# Nanobody variants against an Arabidopsis DOMON domain

The target is the DOMON domain of cytochrome b561 and DOMON domain-containing protein At3g61750, from Arabidopsis thaliana.

Target sequence: NTFVLRYSENRDNVMTIIVSALYTTGWVGIGFSKEGRMVGSSAMIGWISKKGHAKIKQYYLQGTERDQVVPDQGELQLQKVPPVVALHGAMIYLAFQVKFAVRVPRRAVILAFS

Starting nanobody, numbered sequentially along the chain: QVQLVESGGGLVQPGGSLRLSCAASGFTFSDALMTWVRQAPGKGPEWIADIFGGYPVYRDDSTKGRFTISRDNAKNTLYLQMTSLKPEDTALYYCTAITLGPYDRPVRNPYRGPGTQVTVSS

In silico complex, binder last:
């Protein structure tokens, strides 16, 4: 599956993150962890509801199964600009800004979809 | 109704400069992910740069060295300042917008604008 990550980081460890992916069903997400592993990550997850509404939420990943993806326990510090999620053509787009306490190495970024 | 209208293209000699504009209406411009894309004849679309929350994201360092994306939220206008133009930059340039949809309402993505032609030729 096609998954494209575009990002930049400024001096204050604020990352602007833009994800685009081919969307058929399910969800698309991007996680951040210290060890490069999905378990124990905080993630932004986006999807299109049955009514066609775009949804994006922060989750904590206790595991890789659906019931191990926990809402409202993620640790990402979202900035003032609201997260964006939208469907354009066959692609879903997520955009958000997160401040990190320390610079995030690339290996700590995890891409996921279902 | 969402509208995106590009302007500022034209014929320019190699080494020249152009400033492209994309006038936007029909959505909350300041919250949108705005993007410049170009498409040369016979080629697929090529992403150039995004701007979100006042922060640009460029395709690569070469693009960042010659092109500057910016926005003026008071005028609902997106810009692309291009310098040191090369024949390879010849393309139709268009903007796209990804807006923040209300989480509980139908999402309707703005399409691209019709584009503005940039031709770099001796």
């Amino acid at each position: 599956n096609t998954f494209v990550l575009r990002y930049s980081e400024n001096r204050d460890n604020v990352m602007t993150i833009i994800v685009s992916a081919l969307y058929t069903t399910g969800w698309v997400g991007i996680g951040f962890s210290k060890e490069g592993r999905m378990v124990g990550s905080s993630a932004m997850i986006g999807w299109i509801s049955k009514k066609g509404h775009a949804k994006i939420k922060q989750y904590y990943l206790q595991g890789t199964e659906r019931d191990q993806v926990v809402p409202d326990q993620g640790e990402l510090q979202l900035q003032k600009v609201p997260p964006v999620v939208a469907l354009h053509g066959a692609m879903i787009y997520l955009a958000f800004q997160v401040k990190f306490a320390v610079r995030v190495p690339r290996r700590a970024v995890i891409l996921a979809f279902s | 109704q969402v509208q995106l209208v590009e302007s500022g293209g034209g014929l320019v000699q190699p080494g020249g400069s152009l400033r492209l504009s994309c006038a936007a209406s029909g959505f909350t411009f300041s919250d949108a992910l705005m993007t410049w894309v170009r498409q040369a004849p016979g080629k697929g679309p090529e992403w150039i740069a995004d701007i979100f929350g006042g922060y640009p994201v460029y395709r690569d360092d070469s693009t960042k060295g010659r092109f500057t994306i910016s926005r003026d939220n008071a005028k609902n206008t997106l810009y692309l300042q291009m310098t040191s133009l090369k024949p390879e930059d010849t393309a139709l340039y268009y903007c796209t917008a990804i807006t923040l949809g209300p989480y509980d309402r139908p999402v309707r993505n703005p399409y691209r604008g019709p584009g503005t032609q940039v031709t770099v030729s001796s």

All structures and binding outcomes here are computed by a model, and none is measured.

## 1. F52H + D104L + R105T

Problem: In the binder's CDR2, F52 sits against target T16, V81, V84 and A95 to Q97. In CDR3, D104 and R105 make backbone hydrogen bonds to target H53. What does replacing all three do?

Solution: The combination is predicted to be neutral, so the start remains the current lead. H52 keeps much of the packing and hydrogen-bonds to target P82 and Q97, while L104 meets target A86 and L87. A similarly sized ring may suffice at 52.

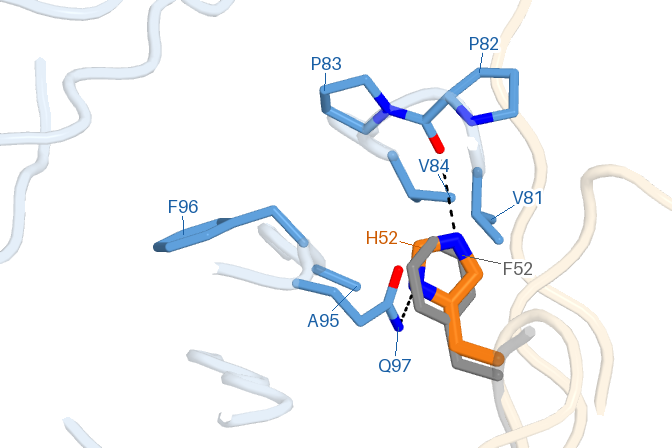
F52H beside target V81, P82, V84, A95 and Q97, with the old side chain gray, the new one orange and target residues blue. Here and below, any dashes link polar atoms that lie close in one sampled model; a bond that most other predictions lack is treated as absent in the text.

## 2. F52T + Y55T

Problem: Binder F52 covers the patch around target V84, and Y55 touches target N10 and Q97. How do two threonines compare?

Solution: This variant is predicted to weaken binding and is dropped. The nanobody shifts, leaving T52 against target R6 and T55 without a lasting partner. Threonines are probably too small to replace both rings.

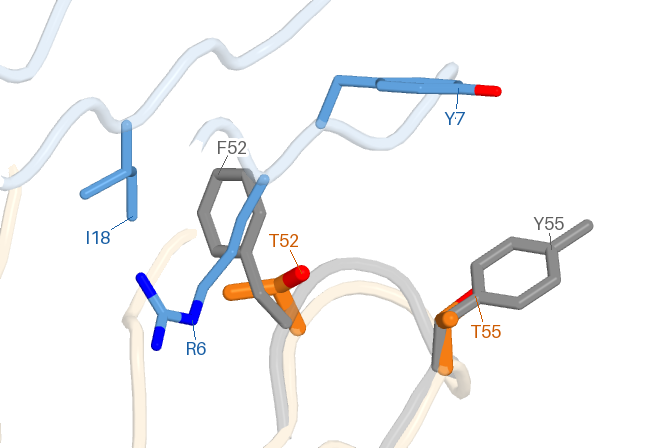
F52T + Y55T near target R6, Y7 and I18, with the old binder overlaid on the new pose.

## 3. Y103S + V107I + N109T

Problem: In CDR3, Y103 grazes target H53 and K55, V107 rests on target H53, A54 and A86, and N109 meets target H88. What follows from mutating them?

Solution: Predicted binding is about unchanged, and the current lead stays. S103 gains a backbone hydrogen bond to target H53, while T109 has no stable contact. Gains and losses may cancel.

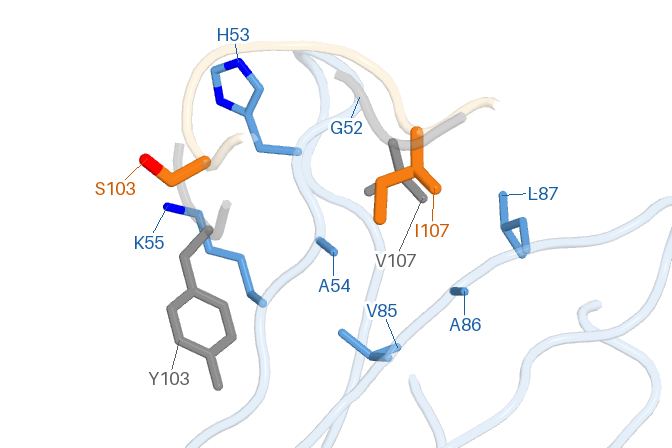
V107I and Y103S with target H53, A54 and A86.

## 4. V57F + I98L + L100Q

Problem: CDR2's V57 lies across target R6, Y7, T16 and I18. CDR3's I98 touches target V84 and Y93, and L100 touches target P82 and V84. How does this trio fare?

Solution: It is predicted to boost binding and becomes the current lead. F57 additionally reaches target S8, L98 sits on target A86 and Y93, and Q100 hydrogen-bonds to the target backbone at A54 and V85. Broader strand coverage and new polar contacts may both help, though no mutation is tested alone.

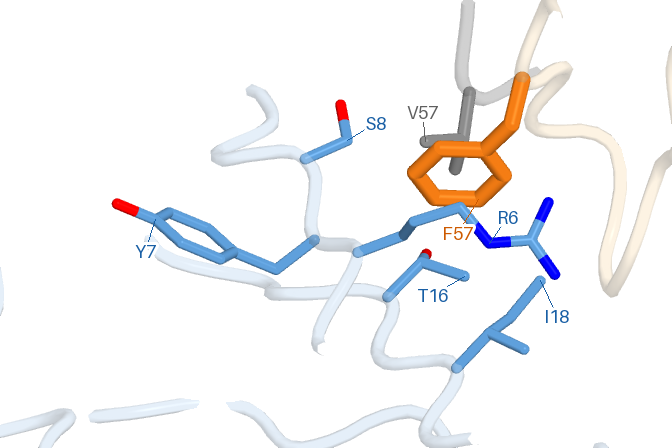
V57F with target R6, Y7, S8, T16 and I18.

## 5. Y55E + P110A

Problem: Binder Y55 now contacts target N10, T16 and Q97, while CDR3's P110 leans on target H88. What do glutamate and alanine bring?

Solution: By the model, this variant is slightly more likely to bind, and it becomes the current lead. E55 hydrogen-bonds to target S8, and A110 keeps the H88 contact. The carboxylate may suit the serine hydroxyl, or removing proline may let CDR3 settle.

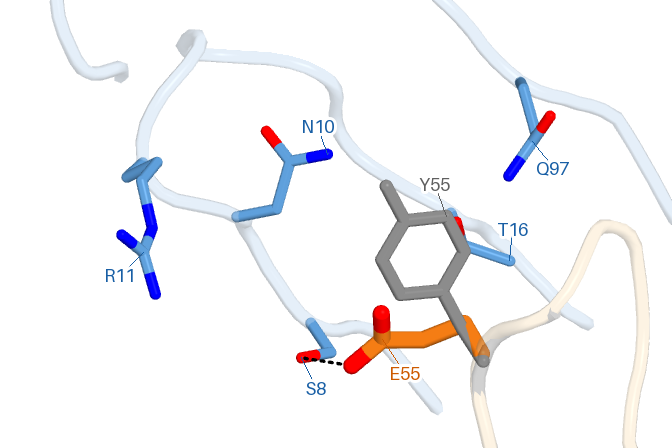
Y55E with target S8, N10, T16 and Q97.

## 6. D31N + G54E + Y103S + N109T

Problem: CDR1's D31 touches target P82, and CDR2's G54 has no regular partner. Binder Y103 hydrogen-bonds to target H53, and N109 to the backbone of target V85. What is the joint effect?

Solution: The set is predicted to be slightly beneficial, and all four mutations enter the current lead. T109 rests on target A86 and bonds to the target backbone at L87, N31 stays on target P82, and E54 and S103 only graze the surface. These contacts do not clearly explain the gain.

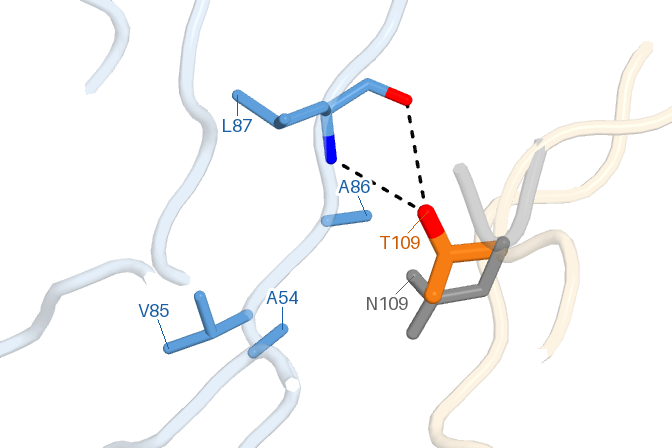
N109T with target A54, V85, A86 and L87.

## 7. N31S + T99I + A110S

Problem: Binder N31 touches target P82, CDR3's T99 skims target V84 to A86, and A110 meets target H88. Do these swaps matter?

Solution: They are predicted to be neutral and are not kept. S110 adds a hydrogen bond to target H88, perhaps offset by looser packing at binder S31 and L98.

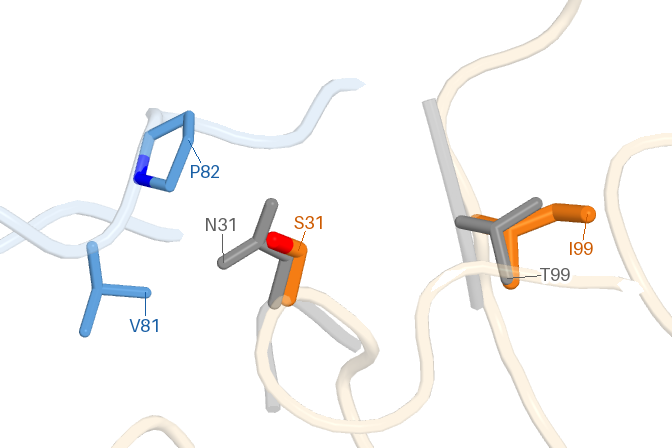
N31S and T99I, shown with target V81 and P82.

## 8. G53T + E54H

Problem: In CDR2, G53 brushes target V81 and Q97, and E54 also grazes Q97. What happens with larger side chains?

Solution: The variant is about as likely to bind, by the model, so the current lead stands. T53 packs closer and hydrogen-bonds to target Q97, but binder Q100 loses its bonds to the target backbone, possibly an even trade.

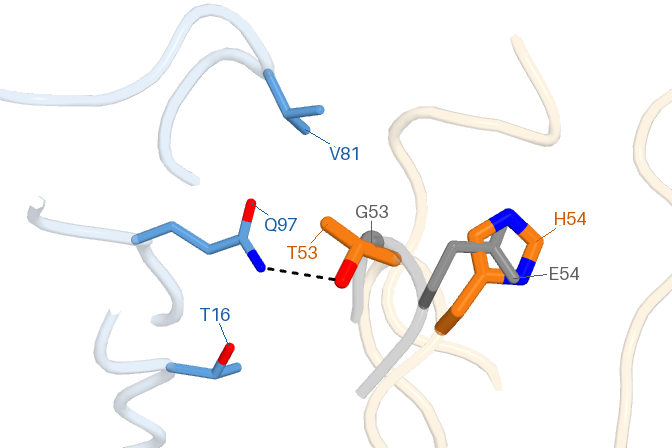
G53T + E54H with target T16, V81 and Q97.

## 9. F29I + R105T + A110D

Problem: CDR1's F29 makes no consistent contact, binder R105 skims target H53, and A110 rests on target H88. Which way does this variant go?

Solution: It is predicted to diminish binding slightly and is set aside. D110 hydrogen-bonds to target H88, while binder L98 leaves that histidine and Q100 loses its hydrogen bonds. CDR3 may sit less well, but the responsible mutation is unclear.

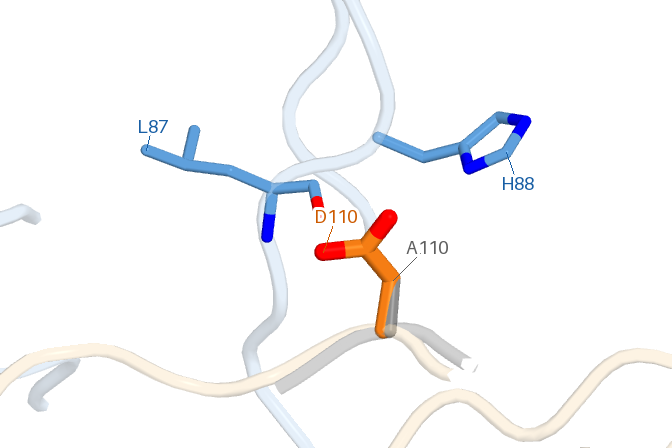
A110D with target L87 and H88.

## 10. N31Y + F52W + F57G + T99L

Problem: Binder F52 covers the target's V84 patch, and F57 spans its R6 and I18 strands. Binder N31 touches target P82, and T99 skims target V84 to A86. What does redistributing bulk do?

Solution: The variant is predicted to be strongly deleterious and is discarded. The pose moves: W52 still covers its patch, but G57 hardly reaches the target and binder E55 loses its contacts. Removing the F57 ring is a plausible cause, though the larger tryptophan could contribute.

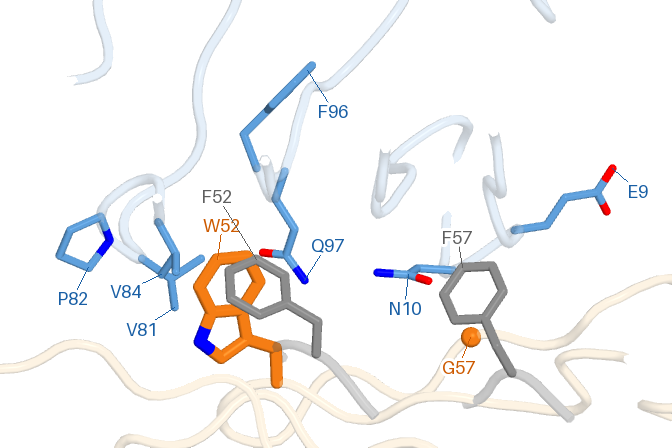
F52W and F57G with target E9, N10, V81, V84 and Q97.

## 11. N31I + F52N + Q100Y + T109Y

Problem: Binder N31 lies on target P82 and F52 on the V84 patch, while binder Q100 and T109 hydrogen-bond to the target backbone. How do their replacements fare?

Solution: By the model, this variant is far less likely to bind, and it is rejected. No reliable pose emerges, so new contacts cannot be read. Losing the ring at 52 may matter, as suspected in variant 2.

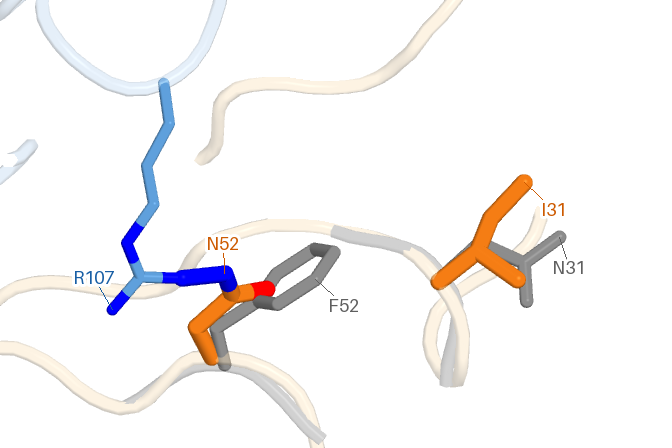
F52N and N31I with target R107, the old binder superimposed on the new pose.

## 12. F29I + Q100T + A110S

Problem: Binder F29 has no stable partner, Q100 bonds to the backbone of target A54 and V85, and A110 touches target H88. What changes?

Solution: Predicted binding holds level, and the current lead is retained. T100 keeps the bond to target V85, and S110 bonds to the target backbone at L87. A hydroxyl may partly stand in for the amide.

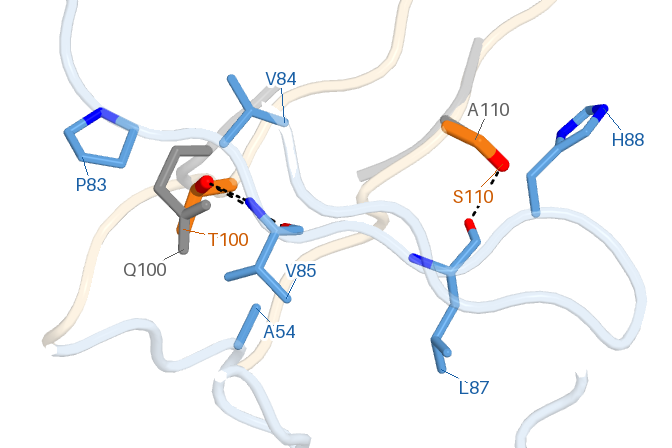
Q100T and A110S with target A54, V85, L87 and H88.

## 13. R105T + A110S

Problem: Binder R105 only brushes target H53, and A110 sits against target H88. What comes of removing a charge and adding hydroxyls?

Solution: The pair is predicted to be neutral and is not adopted. S110 hydrogen-bonds to target H88. T105 remains peripheral, suggesting that the arginine contributes little.

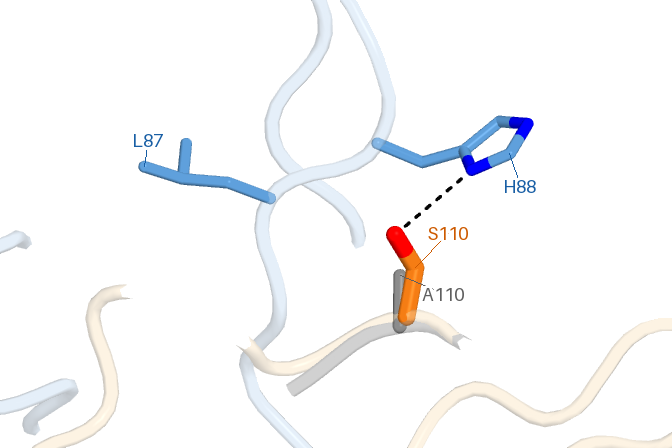
A110S with target L87 and H88.

## 14. N31S + A110S

Problem: Binder N31 contacts target P82, and A110 contacts target H88. How do the serines of variant 7 behave without T99I?

Solution: The model predicts no real change, so the current lead continues. Both contacts persist, and S110 bonds to the target backbone at L87. Both sites seem to tolerate a small polar residue.

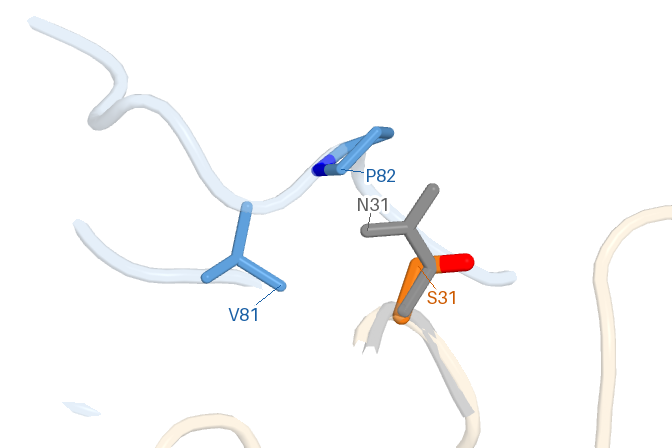
N31S with target V81 and P82.

## 15. Q100P + P102S + S103Y + A110D

Problem: In CDR3, Q100 bonds to target A54 and V85, P102 lacks a steady partner, S103 grazes target H53, and A110 meets target H88. What does reworking this loop do?

Solution: The net effect is predicted to be neutral, and nothing carries forward. P100 trades hydrogen bonds for contact with target V84. Y103 lies against target H53 and A54 and bonds to the target backbone at V85, which may compensate.

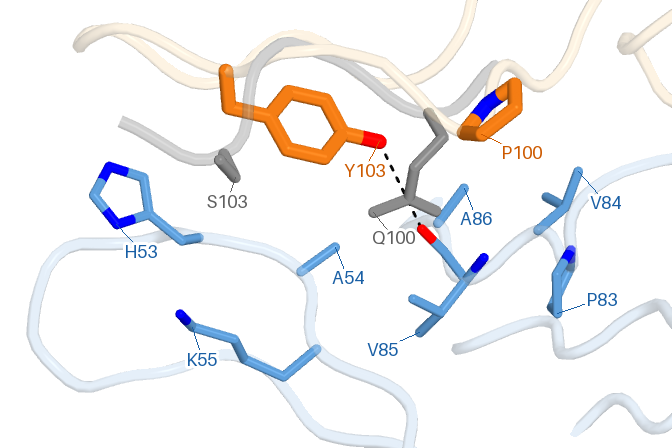
Q100P and S103Y with target H53, A54, V84 and V85.

## 16. S30Y + D50E + G53N + T109W

Problem: CDR1's S30 and CDR2's G53 skim target V81, binder D50 forms a salt bridge with target R6, and T109 contacts target A86 and L87. What if all four grow?

Solution: The mutations are predicted to weaken binding and are left behind. E50 keeps the salt bridge, Y30 reaches target P82, N53 bonds to target Q97, and W109 spreads to target I48 and G52. Hydrogen bonds from binder 100 and 109 disappear, so the added bulk may unseat CDR3.

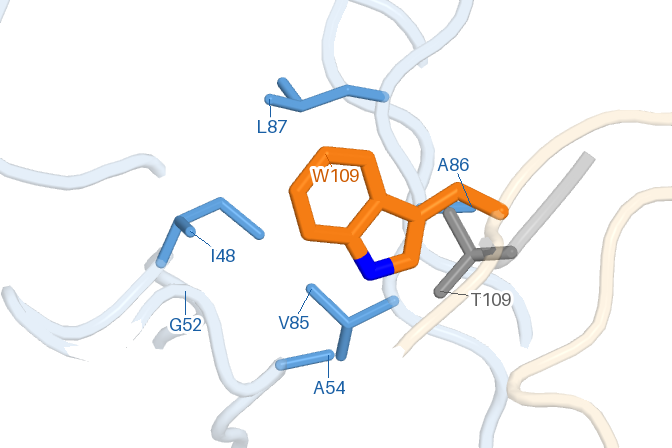
T109W with target I48, G52, A86 and L87.

## 17. Q100N + A110S

Problem: Binder Q100 reaches the backbone of target A54 and V85, and A110 touches target H88. How do a shorter amide and a serine compare?

Solution: They are predicted to be neutral, leaving the current lead in place. N100 bonds to the target backbone at P83 and V85, and S110 to target L87 and H88. Extra hydrogen bonds may merely replace those made with water.

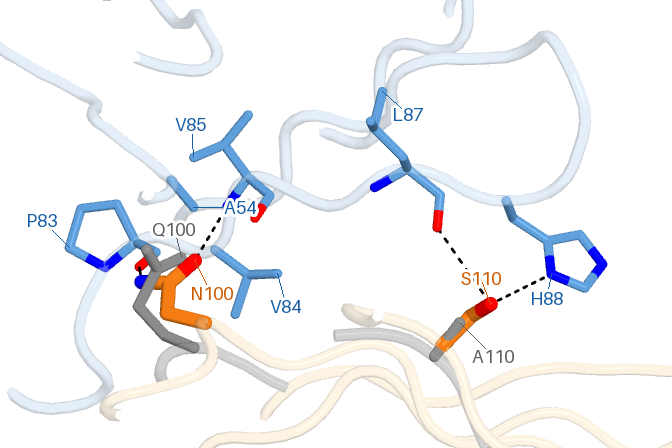
Q100N + A110S with target P83, V85, L87 and H88.

## What this target wants from a binder

The best design overall is variant 6, which also carries the mutations of variants 4 and 5. By the model, it is far more likely to bind than the start.

Final sequence: QVQLVESGGGLVQPGGSLRLSCAASGFTFSNALMTWVRQAPGKGPEWIADIFGEEPFYRDDSTKGRFTISRDNAKNTLYLQMTSLKPEDTALYYCTALTQGPSDRPVRTAYRGPGTQVTVSS

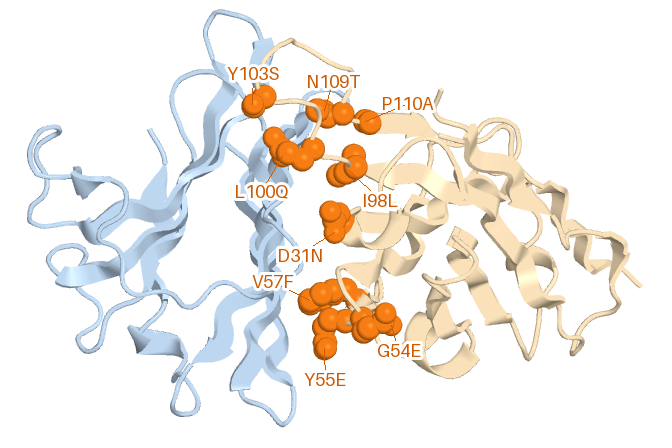
The final complex, with the target pale blue, the binder pale orange and side chains that differ from the start as orange spheres.

The predictions favor two phenylalanines in CDR2: F52 on the largely hydrophobic patch of target V81, V84, A95 and F96, and F57 across the target's R6 and I18 strands. Beside them, binder D50 pairs with target R6, and E55 hydrogen-bonds to target S8. Binder L33 and W47 add packing but are never varied.

In CDR3, the favored design places hydrophobic L98 on target A86, H88 and Y93, polar Q100 and T109 against the target backbone, and a small residue at 110. Threonine or asparagine also appears acceptable at 100, and additional hydrogen bonds from 110 bring no predicted gain.

The predictions disfavor variants with a small, ringless residue at binder 52, glycine at 57 or a bulky aromatic at 109. Each comes with other mutations, so its individual effect remains an inference.